The target was an AHH domain-containing protein from Acinetobacter.

Target sequence: MVWIDPFGLTCKSWLAKALDAGHTIPSDMTRPHGHHIVFKGKFEKTAYAPYVNKSKSILKKYGIDPVNDPANLMIANNGQGVHTVENAKKVSVELTKADREISSAVKCEQITVAQSKVLMRAELQIIGQKFLEVIDNGFVA

Starting antibody Fv, with each chain numbered sequentially: VH: EVQLVQSGAEVKKPGASVKVSCKASGYNFTDDLDYWVRQAPGQGLEWIGEIETDEGVSNFNEKFKSRATLTVDTSTSTAYLELSSLRSEDTAVYYCARLDDDDYWGQGTLVTVSS VL: DIQMTQSPSSLSASVGDRVTITCKASQNIGYNVAWFQQKPGKAPKGLIYSANNLDSGVPSRFSGSGSGTDFTLTISSLQPEDFATYYCQQYFEVPETFGQGTKVEIK

The predicted pose of the binder on its target:
Amino acid sequence: MVWIDPFGLTCKSWLAKALDAGHTIPSDMTRPHGHHIVFKGKFEKTAYAPYVNKSKSILKKYGIDPVNDPANLMIANNGQGVHTVENAKKVSVELTKADREISSAVKCEQITVAQSKVLMRAELQIIGQKFLEVIDNGFVA
Amino acid sequence: EVQLVQSGAEVKKPGASVKVSCKASGYNFTDDLDYWVRQAPGQGLEWIGEIETDEGVSNFNEKFKSRATLTVDTSTSTAYLELSSLRSEDTAVYYCARLDDDDYWGQGTLVTVSS
Amino acid sequence: DIQMTQSPSSLSASVGDRVTITCKASQNIGYNVAWFQQKPGKAPKGLIYSANNLDSGVPSRFSGSGSGTDFTLTISSLQPEDFATYYCQQYFEVPETFGQGTKVEIK
């Protein structure tokens, strides 16, 4: 489902969608905001593009809508600045590793395709939490 | 219908600061990058930096990092480049842009630094 | 920093000519190249992104090719409005960098 209407009274904010999915706001967080682990914006001709576009491609391979899937959301303080080009690169590298491992497990029949989608969602959350630990903040995984 | 309109030309003395504005219209300002380049007279393009409009994260060419600030005011759909400690070699046309699968460019702002 | 080296720095051509401009990156940058056109007194205009994808509204006489370190912009049949300066740009990593430009002049 696409987030499409910040003016609609029935549309949920990204923070609300993260809370509905089971994310929690740490007690010391002052400006909670729903963040995408892989950026949802379109980027071409900037240094974000090679990493964000590769990450989105991997998510789509596993049926994860980069815009709307709550597996691609985290709660973070607004304005903490975690979505740098360097962090986009690190996310892309970790997703590539996860894709290699999970797709190998499917090919070797250790897991099903349905199970691979669940595992990639879990890996995405681990990857998001990993980068938040690189930056001093109160973000929740 | 999408437009980026920059503030007017500026004349500055060495050591001063300049703040160039870039106002967007007909475009969703959020979840984008505001991209800044400059072009000295008779010279090529030089990347200054960019700012992501949701979190305000900036990436800079190291050459400018100590003197440049990028900001965004989402309520007015306006991005700003501020460059301090101006030198004569900062004389250039400064451009803002929004670069995705389509390009939108401001008209350019001439900044002249002379004594 | 990744250096982008354009060739030639200028050229003279006639309407209808095939024009080729090359750009060499100092390291492998995959497909992460854009091409821009700029006319005197005007902002740059995007032509190509991801080495070979045309920007919206760009005439089909423009094409891009290459990957890795060697990239080419081609104008298949030069038109009067194509006399301009052309820049390649890498966006593989920060700082994003431009080639020095190629001025295309009327012969």

All complexes were modeled, and every binding outcome is a prediction drawn from them rather than a measurement.

## Trial 1: VL 55

The swap VL D55E decreased predicted affinity relative to the starting design. In CDR-L2, D55 had formed a salt bridge with target K45. Glutamate keeps the charge but adds a methylene, which may have suited the spacing around that lysine less well. The variant could not be placed reliably on the target, so its contacts could not confirm this. The starting Fv remained the working design.

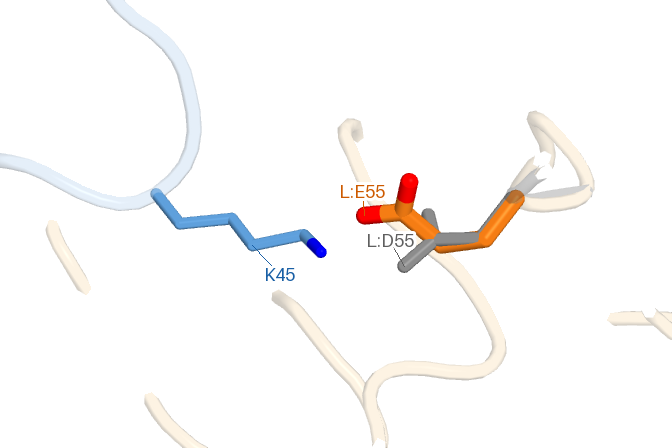
VL D55E near target K45, with the variant overlaid on the earlier pose, the old side chain in gray, the new one in orange and the target in blue. These views use one predicted model apiece and draw its polar contacts as dashes; the discussion ignores those that don't recur across predictions.

## Trial 2: VH 100 and VL 32

With VH D100T + VL N32I, predicted affinity fell sharply. VH D100 in CDR-H3 had rested against target K42, and VL N32 in CDR-L1 against target P50. One swap removed a negative charge beside a lysine, and the other replaced a small amide with a branched hydrocarbon. Either could have been costly, but the model gave no dependable binding arrangement to inspect. Both were dropped.

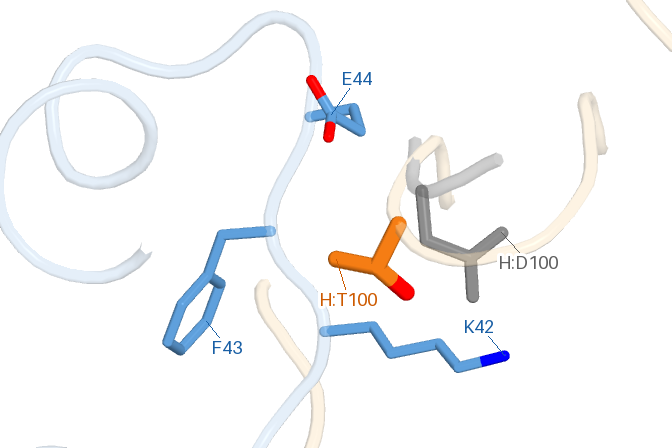
VH D100T overlaid on the earlier pose, with target K42, F43 and E44.

## Trial 3: VH 52

VH E52D lowered predicted affinity and was not kept. E52, in CDR-H2, had made no consistent contact with the target, and the placement of the variant was uncertain. The contacts did not explain why a shorter acid fared worse.

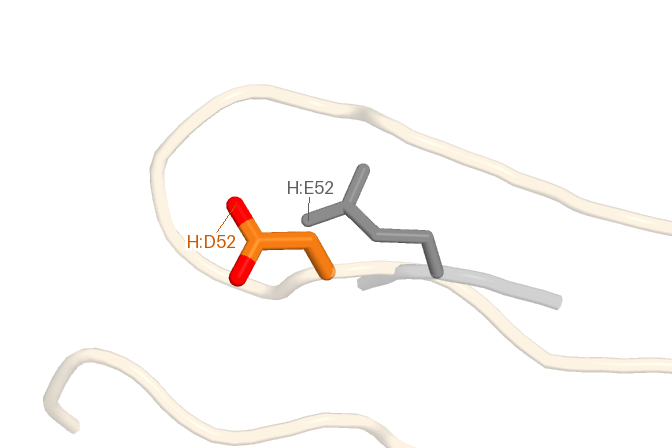
VH E52D, with no target residue near enough to be drawn.

## Trial 4: VH 57 and VL 94

VH V57S + VL V94I increased predicted affinity. In CDR-H2, V57 had lain against target G81, H83 and T84. Serine stayed against G81 and H83 and added hydrogen bonds to the backbone of target V82 and H83. Exposed loop backbone offers polar partners that a hydroxyl can use and valine cannot.

In CDR-L3, V94 had packed against target V85, whereas isoleucine only grazed target A47 and V85. The new hydrogen bonds seemed the likelier source of the gain, although neither swap was tested alone. Both entered the working design.

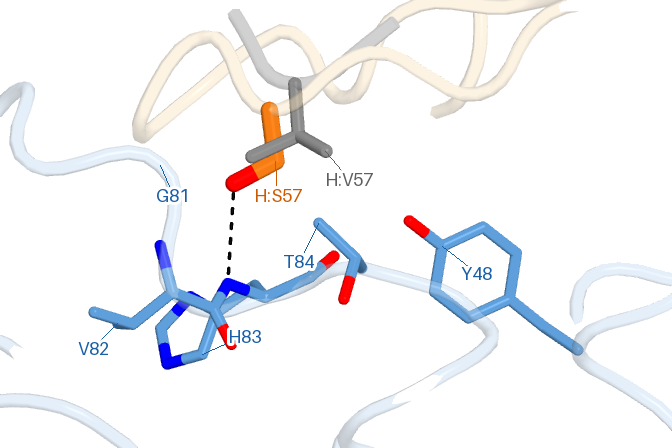
VH V57S with target Y48, G81, V82, H83 and T84.

## Trial 5: VH 100 and VL 55

After VH D100E + VL D55E, predicted affinity decreased. In the working design, VH D100 sat near the like charge of target E44, while its replacement only brushed target K42 and K45. VL E55 kept the salt bridge to K45 and also packed against it.

However, target K45 lost its salt bridge with VH D103 and its packing with VL A34 and F36. New contacts appeared, including a hydrogen bond from the VH D101 backbone to K45, another from VL Y91 to the backbone of target E44, and packing of VL F92 against target P50. These apparently did not make up for the disturbed pocket around the lysine, and the pair was discarded.

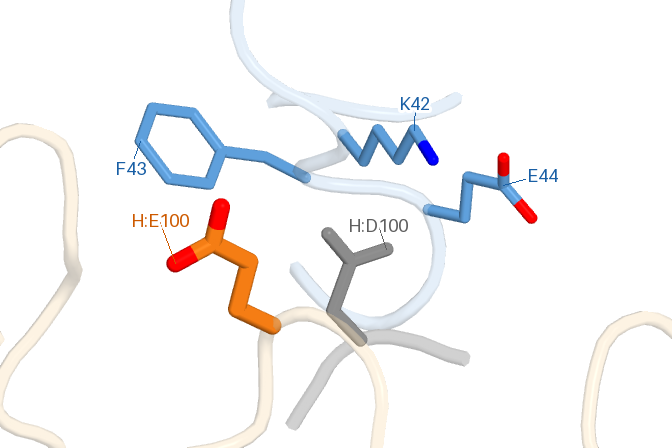
VH D100E beside target K42, F43 and E44.

## Trial 6: VH 33 and VL 32

VH L33I + VL N32K brought a large decrease in predicted affinity. VH L33, in CDR-H1, had nestled against target F43, T46 and Y48. Isoleucine is similarly hydrophobic but branches closer to the backbone, so it may have fitted this patch poorly. At VL 32, lysine put a long, charged side chain where asparagine had touched target P50. No trustworthy complex emerged to separate these explanations, and neither swap was retained.

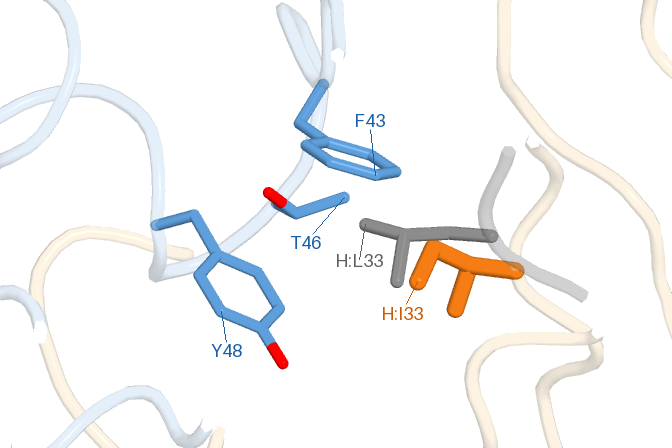
VH L33I with target F43, T46 and Y48.

## Trial 7: VH 35 and VL 96

The pair VH Y35P + VL E96D reduced predicted affinity steeply. VH Y35 in CDR-H1 had contacted target T46. VL E96 in CDR-L3 had touched target T46 and A47 and hydrogen-bonded to the A47 backbone. Proline removes the aromatic ring and constrains the main chain, while aspartate might fall short of that backbone partner. Both readings were tentative because the variant had no reliable placement. The working design stood.

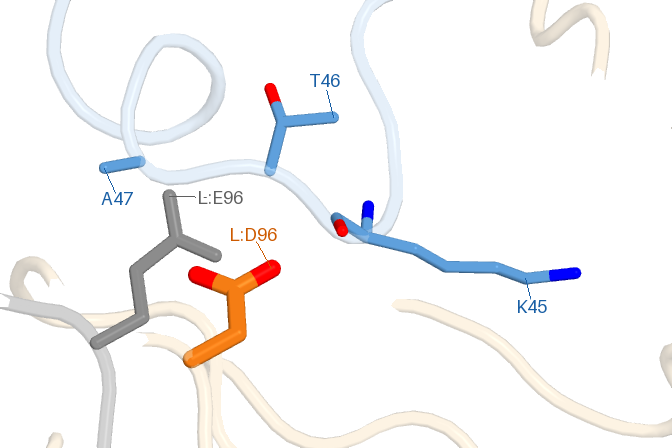
VL E96D with target K45, T46 and A47.

## Trial 8: VH 28 and VH 99

VH N28D + VH L99F left predicted affinity about the same. Position 28 in CDR-H1 made no lasting target contact as either residue. In CDR-H3, phenylalanine lay against target K45 as leucine had, suggesting that either hydrophobic side chain could cover the lysine's hydrocarbon stem. The swaps were not carried forward.

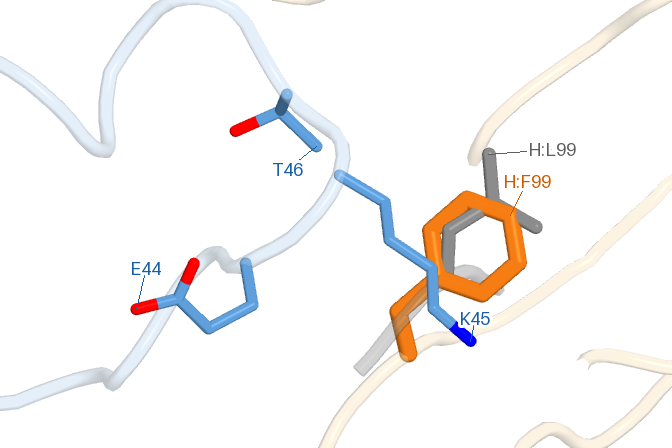
VH L99F with target E44, K45 and T46.

## Trial 9: VH 101 and VL 92

With VH D101S + VL F92L, predicted affinity rose. VH D101 in CDR-H3 had formed a salt bridge with target K42 but also sat close to the negative charge of target E44. Serine gave up both the attraction and the likely repulsion, touching E44 only lightly.

In CDR-L3, F92 had skimmed target P50 and Y51. Leucine settled against P50, and its backbone hydrogen-bonded to Y51. Elsewhere, VH E55 gained packing with target H33, and the VH D100 backbone gained a hydrogen bond to target K45. Less charge crowding and a closer fit at the proline could each have contributed. Both swaps joined the working design.

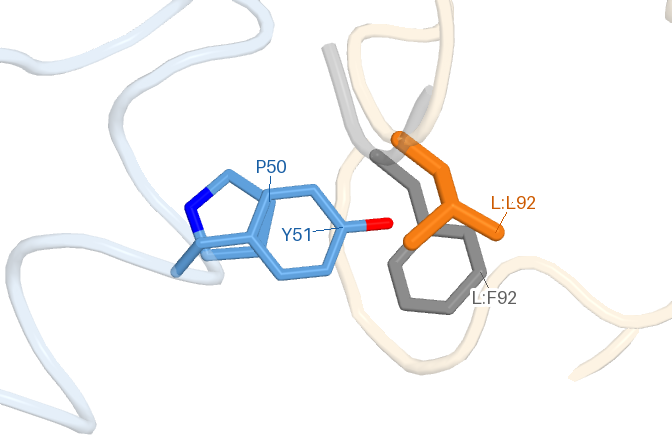
VL F92L with target P50 and Y51.

## Trial 10: VH 99 and VL 55

VH L99F + VL D55F caused predicted affinity to drop greatly. VH L99 had contacted target K45 and T46, and VL D55 had paired with the charge of K45. The new contacts could not be modeled with confidence. Since L99F had been tolerated in trial 8, losing the acid was the more plausible cause, though two new rings near the same lysine might also have crowded it. Both swaps were set aside.

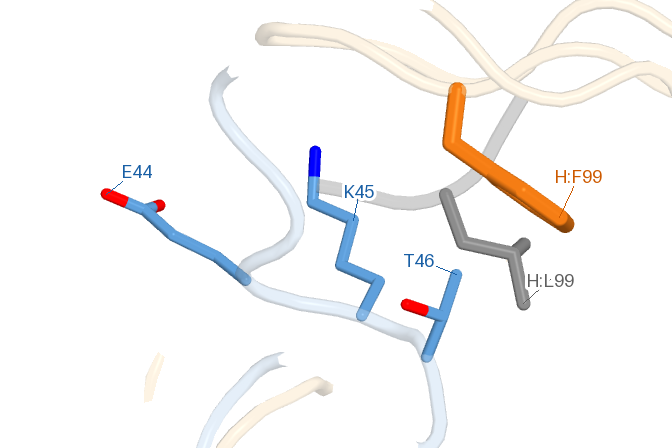
VH L99F alongside target E44, K45 and T46.

## Trial 11: VH 103 and VL 92

For VH D103W + VL L92Y, predicted affinity went down. Tryptophan in CDR-H3 packed against target K45 but could not replace the salt bridge made by D103. VL Y92 still met target P50 but lacked the backbone hydrogen bond to target Y51.

A backbone hydrogen bond to K45 appeared at VH S101 as the one from VH D100 disappeared. VH E50 also lost contact with target Y48, and VH E55 with target H33. The larger aromatics seemed to cost polar interactions and unsettle the wider fit, so neither was kept.

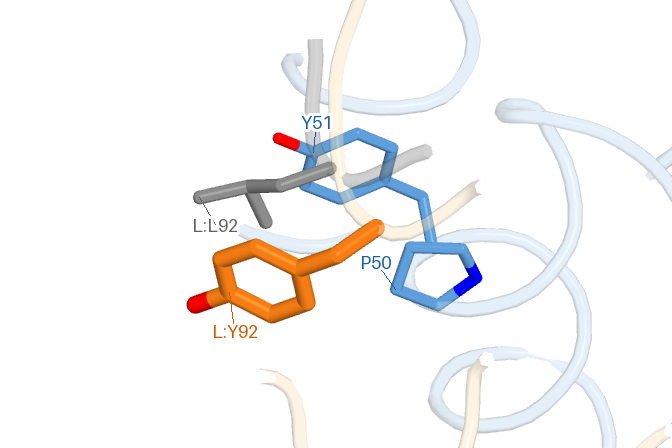
VL L92Y with target P50 and Y51.

## Trial 12: VH 100

VH D100E alone made no appreciable difference to predicted affinity and was not adopted. Both residues hydrogen-bonded to target K45 through their backbone, a contact that need not depend on side-chain length. Together with trial 1, this pointed to VL D55E as the likelier liability in trial 5, although the working design had since changed.

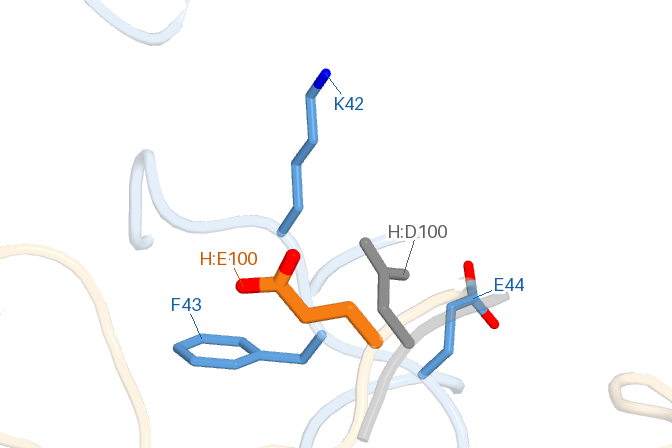
VH D100E with target K42, F43 and E44.

## Trial 13: VH 52 and VL 49

VH E52N + VL Y49N decreased predicted affinity by a wide margin. VH 52 had no stable target contact before or after. The framework residue VL Y49 had spanned target E44 and K45, whereas asparagine reached only K45.

The Fv shifted on the target, losing the packing of VH E55 with target H33 and the backbone hydrogen bonds from VH D100 to target K45 and from VL L92 to target Y51. The tyrosine ring may have braced the binding orientation, but trial 3 had suggested that VH 52 could matter even without direct contact. The pair was rejected.

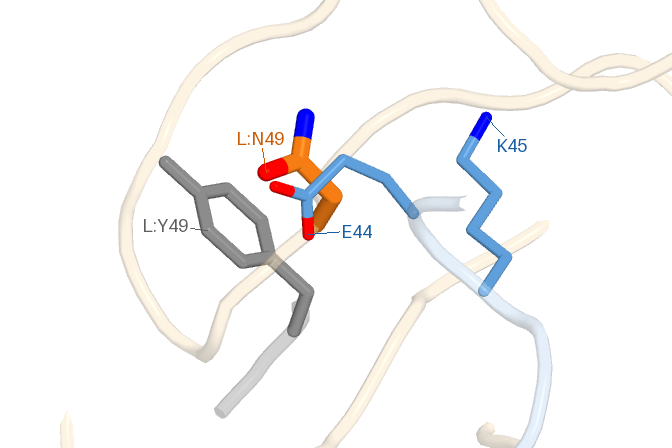
VL Y49N with target E44 and K45.

## Trial 14: VH 50

The single swap VH E50L raised predicted affinity. This CDR-H2 position lay against target Y48 both before and after. Leucine probably gave the aromatic ring a better nonpolar partner and avoided the cost of partly burying a carboxylate. It was taken into the working design.

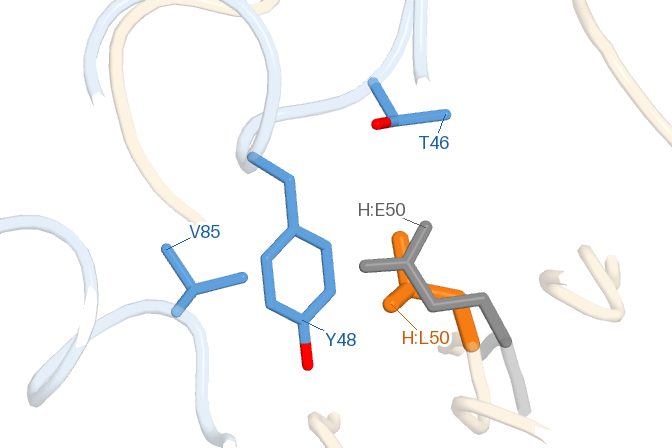
VH E50L with target T46, Y48 and V85.

## The resulting design

The best design carried VH E50L + VH V57S + VH D101S + VL F92L + VL V94I. Its predicted affinity was far higher than that of the starting Fv, and its interface was modeled with moderate confidence.

Final sequence: VH: EVQLVQSGAEVKKPGASVKVSCKASGYNFTDDLDYWVRQAPGQGLEWIGLIETDEGSSNFNEKFKSRATLTVDTSTSTAYLELSSLRSEDTAVYYCARLDSDDYWGQGTLVTVSS VL: DIQMTQSPSSLSASVGDRVTITCKASQNIGYNVAWFQQKPGKAPKGLIYSANNLDSGVPSRFSGSGSGTDFTLTISSLQPEDFATYYCQQYLEIPETFGQGTKVEIK

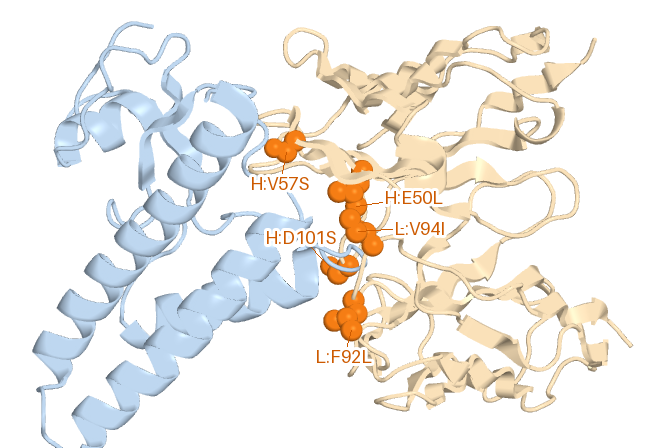
The whole final complex, with the target in pale blue, the binder in pale orange and side chains that differ from the start as orange spheres.

## What the target wants from a binder

The predictions favored a pocket around target K45, with aspartates at VH 103 and VL 55 to meet its charge and packing from VH L99, VL Y49 and VL Y91. Next to it, target F43, T46 and Y48 were best served by hydrophobic or aromatic partners at VH L33, Y35 and L50, while VL E96 reached the backbone of target A47.

Along target Q80 to H83, the favored design offered hydrogen bonds to the backbone from VH E55 and the small, polar VH S57. It also had leucine at VL 92 against target P50 and a neutral serine at VH 101, where an acid had sat near target E44. The support for both serines and VL L92 came from paired swaps.

The predictions argued against lengthening VL D55 or shortening VH E52, which touched target F39 in the final model. On paired evidence, they also disfavored replacing either acid of the K45 pocket with an aromatic, removing the rings of VH Y35 or VL Y49, and putting larger residues at VL 32. Even swaps that preserved charge could lower predicted affinity, so length and shape appeared to matter alongside chemistry.